# Shaping a nanobody against an Amycolatopsis STAS domain protein

The starting design was a 124-residue nanobody directed at a STAS domain-containing protein from Amycolatopsis. All structures and outcomes described here were computed, so they are predictions of binding and not measurements.

Target sequence, possibly a single domain of the protein: MASGPESVSGFEIEALRRAGAVVVRVAGEVDLAAVPWLRRFLARALADRPALLVVDLSGVEFLGIRAVSELVRARRAAGEATQVRVVAPGGASLRPLTLAGVTREVSVTATLAQALADR

Starting nanobody: QVQLVESGGGLVQAGGSLRLSCAASGRTRFIRYMGWFRQAPGKEREFVAAISISGGSTYYADSVKGRFTISRDNAKNTVYLQMNSLKPEDTAVYYCAADGWDDYTTAASDYQYWGQGTQVTVSS

This is the structural model for those sequences.
């Protein structure tokens, strides 16, 4: 039964803590069905009031407009208490952010290492 | 997608033991915690136990502490719940759950993935 290594579609999300930061990593297709989980993870990450929240979109194959809206909502909810940075290497992750003007509201880097470097 | 399959439920007399298994398959690298919840008829689903997949830390509800042991077999992507000294109050459908957050939670709504459940019945 093949639910194995060909996970080329679908949605996955995880979060992990690093000294003063929370990293939320997202993979796959972030469409309408994924939005409630993205919202929940971002809200949970911000509830701890970390110094830094990194949203790593490097594994994203599709980023829908409502998912972009959730990133803006999280940035605004973070206020001055939490820095928000987004990892978007290009293509499917970066273009929707650029079109929505999100790159003017949050720091965007090409790699997770870059996002974590300026703390 | 992640899929979870429970087994090992059944009927047992009070004071007896059962071992539940939960096998995970699919994109298991996105799982950081696995655990067990249970639901008796007419009651809310309640937290039982959880284990960190990477670190092995374990957590238990007060009602089962000292009687239940959660463990894992990384080679089989399987988590076990050893239930000893069972009481009629332990009668419930037991659900395996998994989540991508790197800390456990007792809130069922925070878990992403769920099994179908396995019935445990403890007779007096």

Residues are numbered sequentially along each chain, without an antibody numbering scheme.

The nanobody sat across a target strand and a neighboring helix. In CDR1, R27 and R32 formed salt bridges with target E12 and E14, while F30 rested on target E12, I13, E14 and A27. In CDR3, G100 and D102 paired backbone to backbone with target A15, and D102 also bonded to target R17. W101 spanned strand and helix, touching target A15, R17, F41, R44 and A45. Along the helix, D99 paired with target R44, the backbone of S109 bonded to target R40, and Q112 lay against target W37 and F41 while hydrogen bonding to the backbone of target I13.

Each variant was compared with the parent sequence, meaning the best design up to that point. All swaps were in the nanobody.

## 1. D103E

With D103E in CDR3, predicted affinity held steady. The aspartate had only grazed target R17 and R44, whereas the longer glutamate formed salt bridges with both. However, neighboring D102 lost its own bridge to target R17, so the gain may have been offset. The swap was not kept.

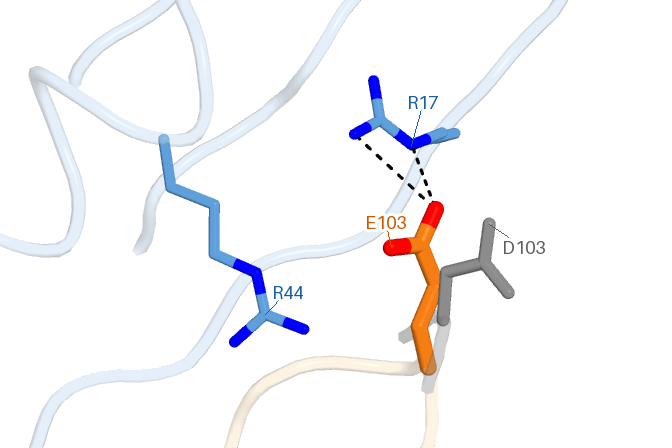
D103E beside target R17 and R44, with the old side chain in gray, the new one in orange and target residues in blue. Each close-up shows one of several predicted models, with close polar atoms joined by dashes; only those that persist from model to model count as bonds in the text.

## 2. R27Y

The CDR1 swap R27Y was predicted to diminish binding. Arginine had lain against target E12 and paired with its charge, and the tyrosine variant could not be placed reliably on the target. A rigid aromatic ring may have been a poor partner for this acidic strand residue. R27 stayed.

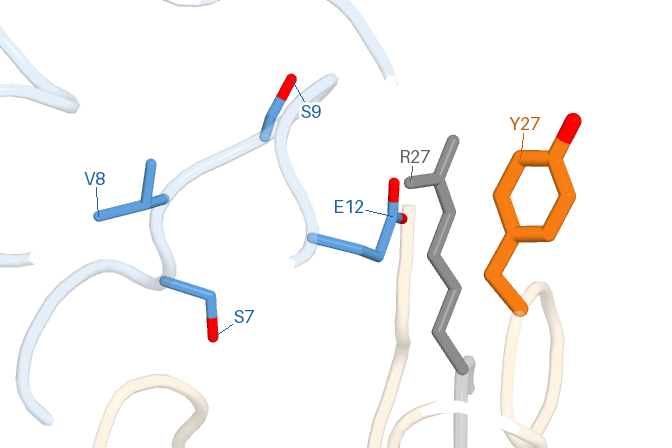
R27Y with target S7, V8, S9 and E12.

## 3. I31T, D99S, S109E and Q112R

Predicted affinity fell sharply when I31T in CDR1 was combined with D99S, S109E and Q112R in CDR3. I31 had made no lasting contact, but the others had all engaged the helix: D99 at target R44, S109 at target R40, and Q112 at target W37 and F41. No dependable pose emerged. Placing arginine near an already positive helix was one possible cause, although no swap could be singled out. The set was discarded.

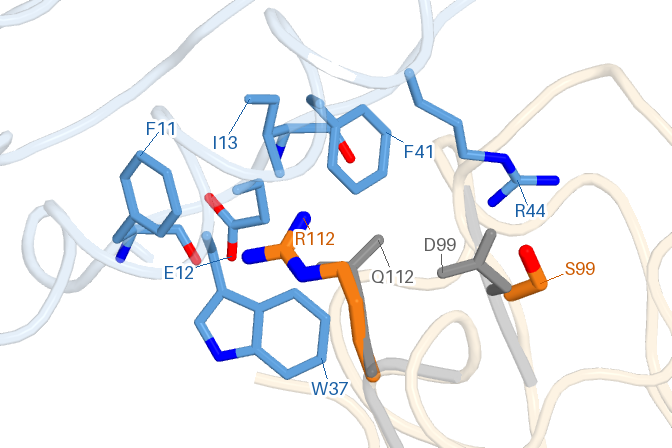
Q112R and D99S laid onto the parent sequence's pose, with target F11, E12, I13, W37, F41 and R44.

## 4. D99L, D102E, D103L and T105A

Together, the CDR3 swaps D99L, D102E, D103L and T105A had a neutral predicted effect. L99 gave up the salt bridge to target R44. E102 retained the hydrogen bonds to the backbone of target A15 and R17, but packed against R17 in place of the salt bridge. L103 only brushed target R44, and position 105 remained out of contact.

Elsewhere, nanobody R45 and Y95 met target P5, and Q112 paired backbones with target V8. These additions may have compensated for the lost charge pairs. The parent sequence stood.

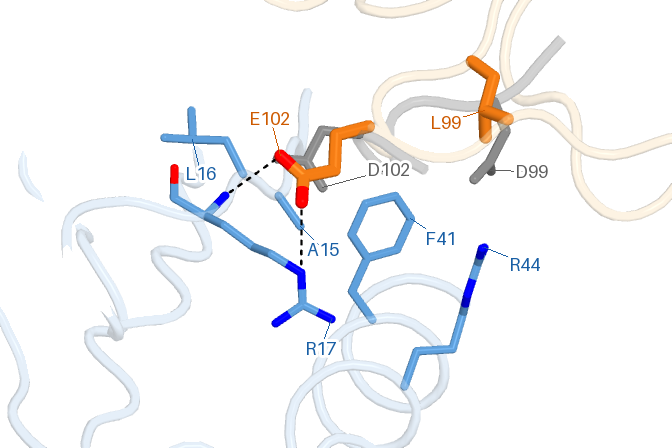
D102E and D99L with target A15, L16, R17, F41 and R44.

## 5. S109E

On its own, S109E left predicted affinity essentially unchanged. Glutamate kept the backbone hydrogen bond to target R40 but formed no salt bridge with it, and nanobody D102 lost its bonds to target R17. A nearby opposite charge thus did not guarantee a pairing. The swap was set aside, though it showed that S109E alone could not account for the drop in variant 3.

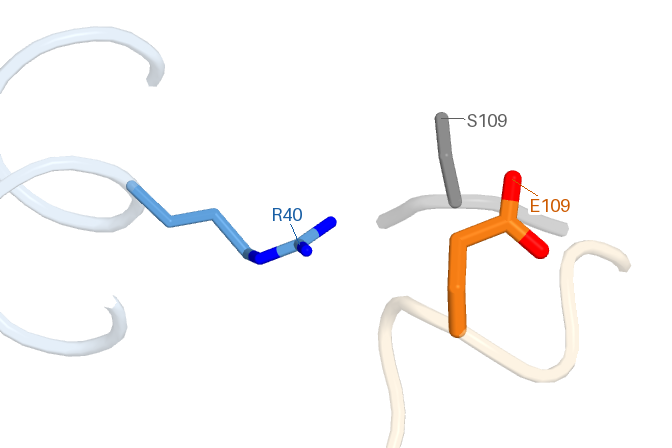
S109E next to target R40.

## 6. G26L, F30N, Y104Q and S109N

The predicted effect of G26L and F30N in CDR1, with Y104Q and S109N in CDR3, was strongly negative. G26 and Y104 had no persistent target contacts, and S109 had bonded through its backbone. F30, by contrast, had covered target E12, I13, E14 and A27, a surface that a small polar asparagine would struggle to match. That made F30N a plausible suspect, but the variant had no trustworthy pose and the swaps were not separated. None was kept.

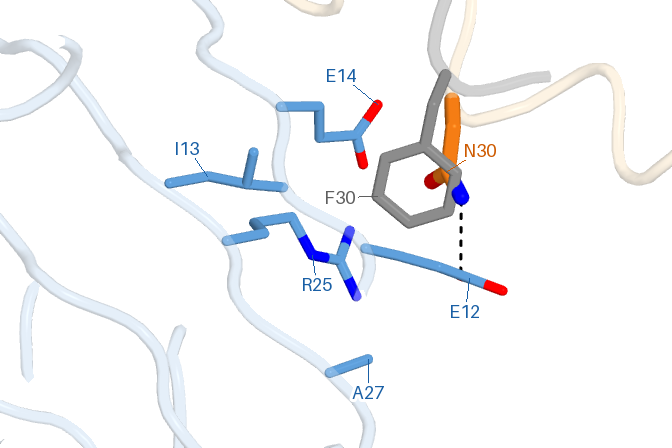
F30N with target E12, I13, E14, R25 and A27.

## 7. R27L, R29H, R32K and G100F

Combining R27L, R29H and R32K in CDR1 with G100F in CDR3 made predicted affinity fall. R27 and R32 had bridged to target E12 and E14, R29 had skimmed target E14, and G100 had paired with the backbone of target A15. The new arrangement was too uncertain to read. Reduced positive charge opposite the glutamates or added bulk at the backbone pairing could each have contributed. The parent sequence was retained.

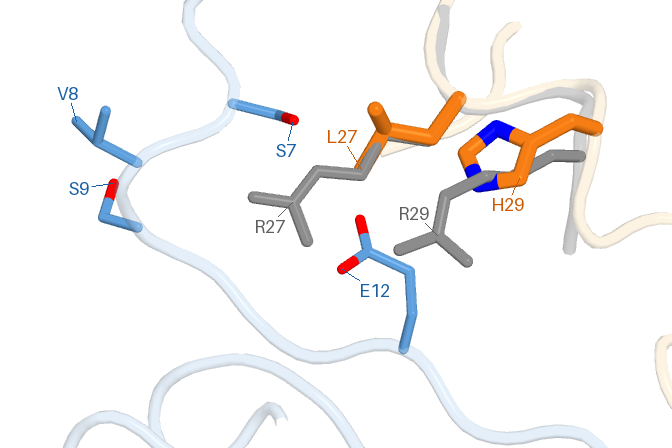
R27L and R29H laid onto the parent sequence's pose, with target S7, V8, S9 and E12.

## 8. R27T

R27T made no appreciable difference to predicted affinity. Threonine still packed against target E12 and replaced the salt bridge with a hydrogen bond. Read alongside R27Y, this suggested that a positive charge was optional here, provided the side chain could fit against the glutamate and bond to it. With no gain, R27 remained.

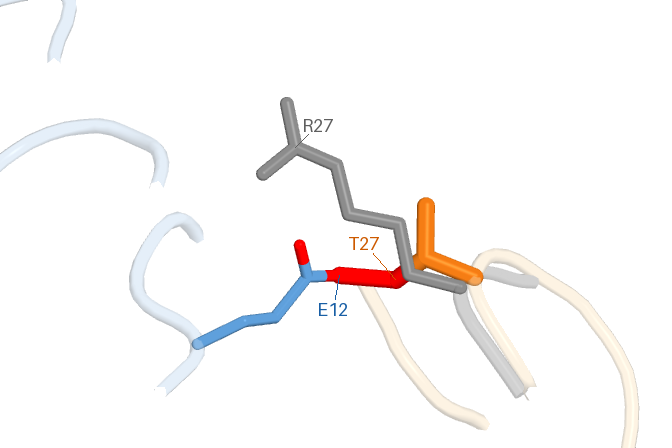
R27T near target E12, with the old nanobody laid onto the new pose.

## 9. Y104F

Y104F, which removed only a hydroxyl group from CDR3, was predicted to diminish binding. The tyrosine had no stable contact with the target, and the variant yielded no reliable pose, so the contacts did not explain the result. The swap was dropped.

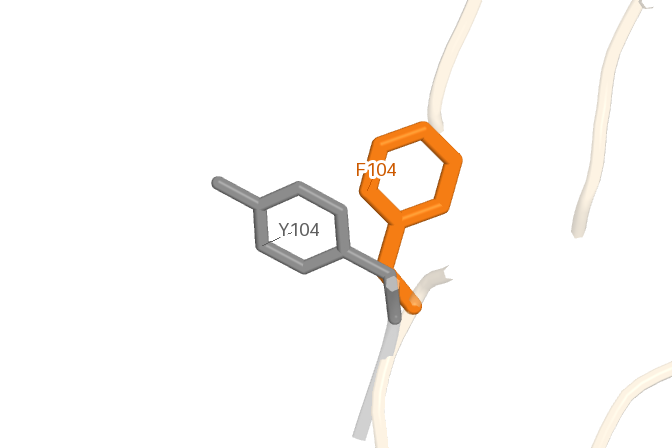
Y104F, with no target residue close enough to be drawn.

## 10. S109A

The predicted effect of S109A was neutral. Alanine preserved the hydrogen bond to target R40, as glutamate had, consistent with a bond supplied by the backbone. Nanobody R29 also came near the like charge of target R25, with no evident net cost. The parent sequence did not change.

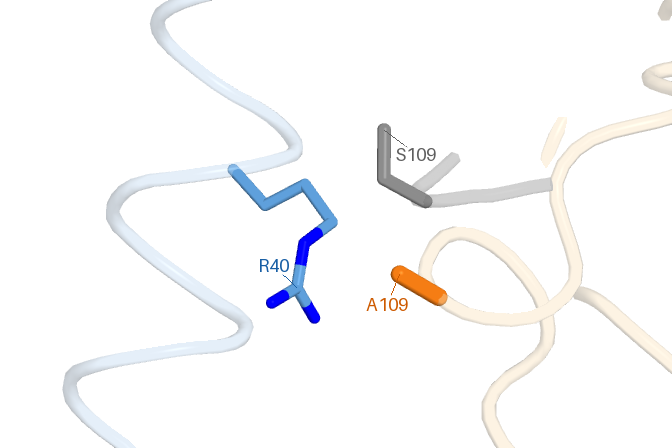
S109A next to target R40.

## 11. Q112D

Q112D caused a steep fall in predicted affinity. Glutamine had reached the backbone of target I13 while lying against target W37 and F41, and the aspartate variant could not be positioned with confidence. A short, charged side chain was probably ill suited to these aromatic surroundings, where it would shed water with little in return. It was not adopted.

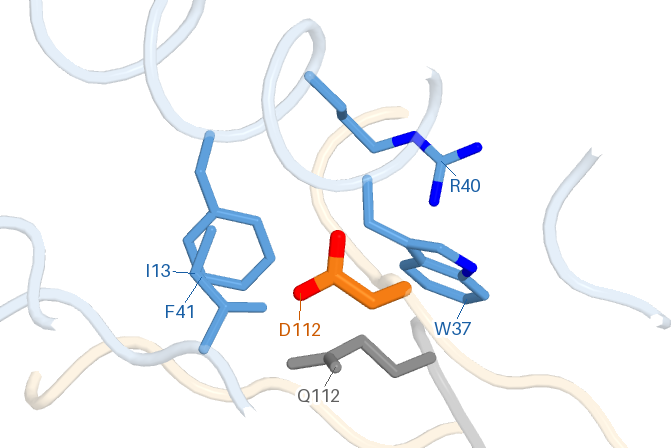
Q112D with target I13, W37, R40 and F41.

## 12. G100R

G100R was predicted to diminish binding greatly. Glycine had hydrogen bonded to the backbone of target A15, and with arginine no credible pose was found. Glycine permits close approach and unusual backbone angles, either of which this pairing may have required. That reading also fitted variant 7, which contained G100F. G100 stayed.

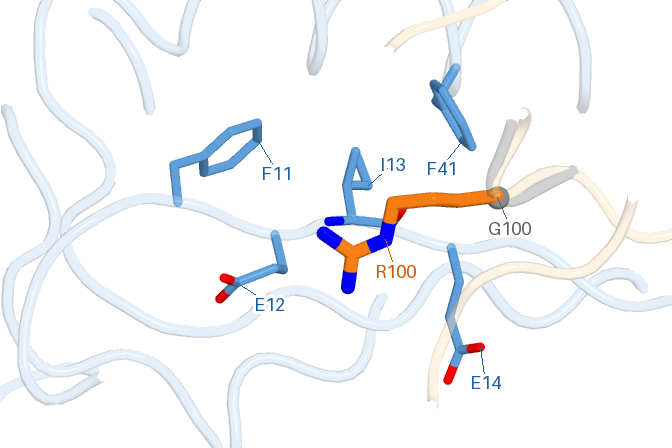
G100R laid onto the parent sequence's pose, with target F11, E12, I13, E14 and F41.

## 13. Q112I

Predicted affinity rose with Q112I. Isoleucine gave up glutamine's hydrogen bond to target I13 and its contact with target F41, and packed against target F11 and W37. A branched, nonpolar side chain seemed to suit this aromatic patch, in keeping with the poor result for aspartate.

In the nanobody's other contacts, F30 reached target V26 and D103 bridged to target R44, while D102 lost its bond to the backbone of target R17 and R29 approached the like charge of target R25. This variant became the parent sequence.

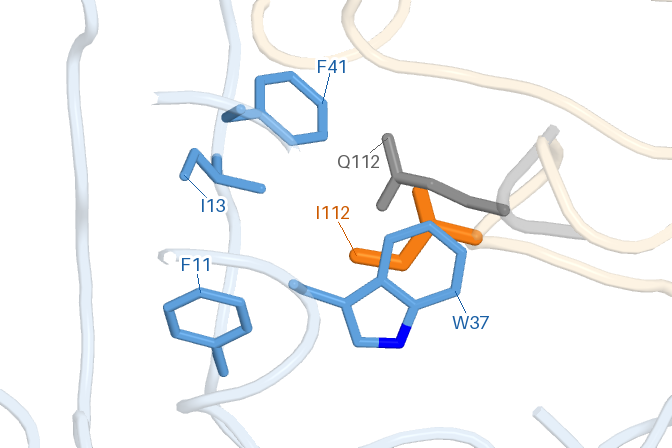
Q112I with target F11, I13, W37 and F41.

## 14. D102E

D102E had a negative predicted effect. In the new parent sequence, D102 held no steady contact, whereas glutamate packed on target L16 and R17, adding a salt bridge and a hydrogen bond to the latter. Meanwhile, D99 lost target R44, W101 lost target R17, and F30 lost target V26. The local gain apparently came at the expense of the wider interface, and the swap was not kept.

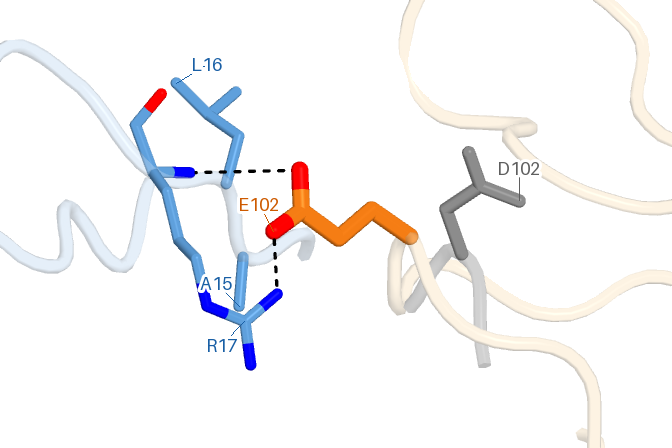
D102E with target A15, L16 and R17.

## 15. R32H, D99T, Y104L and S109E

R32H in CDR1, together with D99T, Y104L and S109E in CDR3, was predicted to boost binding substantially. H32 kept the packing on target L16 and exchanged the salt bridge to target E14 for a hydrogen bond. T99 surrendered the bridge to target R44 and only grazed target F41. The backbone of L104 bonded to target R44, where tyrosine had made no contact, and E109 now packed on target R40 and formed a salt bridge with it.

Nanobody R29 also paired with target E12, W101 reached target V22, and D102 paired backbones with target A15. The bonds from nanobody Q1 and V2 to target E12 disappeared, as did a bridge from R27 to target E61.

CDR3 may have settled more favorably along the helix, but no single swap could take the credit. S109E had been neutral alone in the starting design, so any benefit it brought probably depended on its neighbors. All four swaps joined Q112I in the parent sequence.

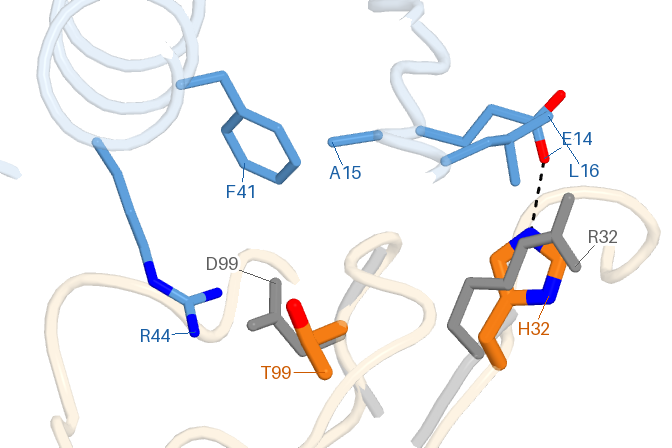
R32H and D99T with target E14, A15, L16, F41 and R44.

## 16. D102E, L104P, Y111V and Y113P

Predicted affinity fell a long way with the CDR3 swaps D102E, L104P, Y111V and Y113P. E102 reproduced the aspartate's contacts, including a salt bridge to target R18, and position 111 merely exchanged a glancing contact with target W37 for one with target R40. P104 lost the bond to target R44, however, and P113 lost the bond to the backbone of target F11.

The pose shifted, separating T105 from target R44 and E109 from target R40. Proline restricts the backbone and cannot donate a hydrogen bond, so the prolines may have distorted the loop, though neither was tested alone. The variant was discarded.

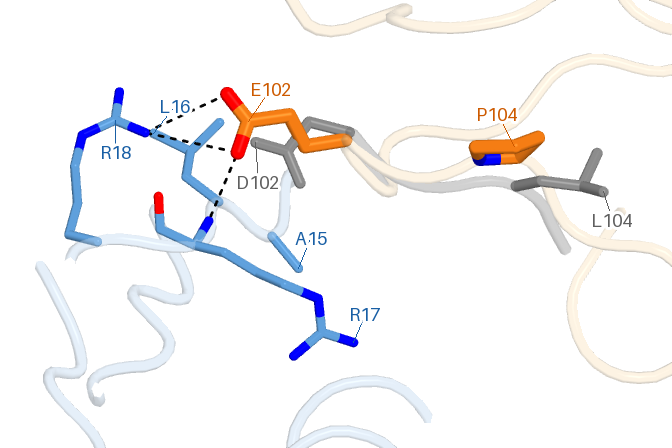
D102E and L104P with target A15, L16, R17 and R18.

## 17. H32R, G100N, T105V and I112L

H32R in CDR1, with G100N, T105V and I112L in CDR3, had a strongly negative predicted effect. Previously, H32 had bonded to target E14, G100 had paired with target A15, T105 had rested on target R44, and I112 had packed on target V8, F11 and W37. The variant had no convincing pose. Given the result for G100R, losing glycine may have been sufficient, which left the other swaps unjudged. None was carried forward.

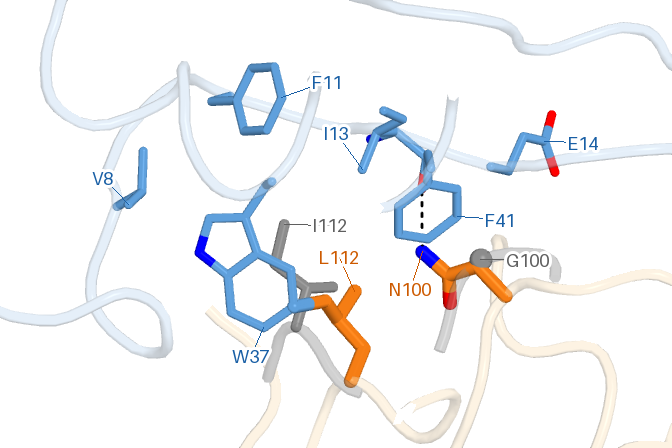
I112L and G100N with target V8, F11, I13, E14, W37 and F41.

## 18. H32R, D102L, L104F and I112R

The combination of H32R, D102L, L104F and I112R was predicted to diminish binding. R32 regained the salt bridge to target E14 but no longer packed on target L16. L102 kept the backbone pairing with target A15 and packed along the strand, yet lost the polar bonds to target R17 and R18. F104 lost target R44. R112 still lay on target F11 and W37 and bonded to the backbone of F11, but left target V8.

Nanobody Q1 and V2 returned to target E12, and R27 to target E61, while R27 and R29 lost their bridges to E12 and W101 left target V22. This partly reversed the rearrangement of variant 15, which may explain the decline. The parent sequence was retained.

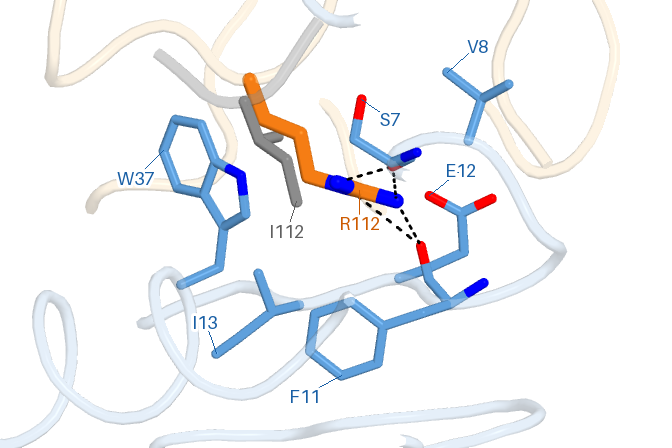
I112R with target S7, V8, F11, E12, I13 and W37.

## The final design

The best design was variant 15, carrying R32H, D99T, Y104L, S109E and Q112I. Its interface was modelled with confidence, and its predicted affinity had risen far above that of the start.

Final nanobody: QVQLVESGGGLVQAGGSLRLSCAASGRTRFIHYMGWFRQAPGKEREFVAAISISGGSTYYADSVKGRFTISRDNAKNTVYLQMNSLKPEDTAVYYCAATGWDDLTTAAEDYIYWGQGTQVTVSS

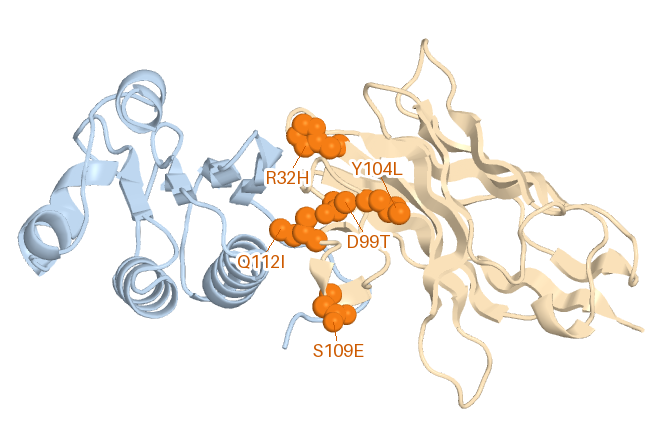
The final complex, with the target in pale blue, the nanobody in pale orange and side chains that differ from the start as orange spheres.

## What this target wants from a binder

Along the target strand, the predictions favored backbone pairing with A15, supplied by nanobody G100 and D102, with a large aromatic residue on either side. F30 covered the stretch around target I13, and W101 filled the space between strand and helix. Neither was swapped alone, so the case for them rested mainly on their broad packing. Target E12 and E14 were met by positive or hydrogen-bonding side chains, namely R27, R29 and H32, with threonine tolerated at 27 in the starting design.

Opposite the target's arginines, the favored design was acidic: D102 paired with target R18, D103 with R17 and R44, E109 with R40, and D110 with R40 and R44. Nanobody L104 and T105 also engaged target R44. The nonpolar patch of target V8, F11 and W37 was best served by isoleucine at 112, the only swap predicted to boost binding on its own.

The predictions disfavored replacing G100, placing a charge at 112, putting tyrosine at 27 or phenylalanine at 104, and lengthening D102 once I112 was present. Prolines at 104 and 113 were suspect, though seen only in combination. An added salt bridge was not enough in itself, and its predicted value appeared to depend on what happened to the contacts around it.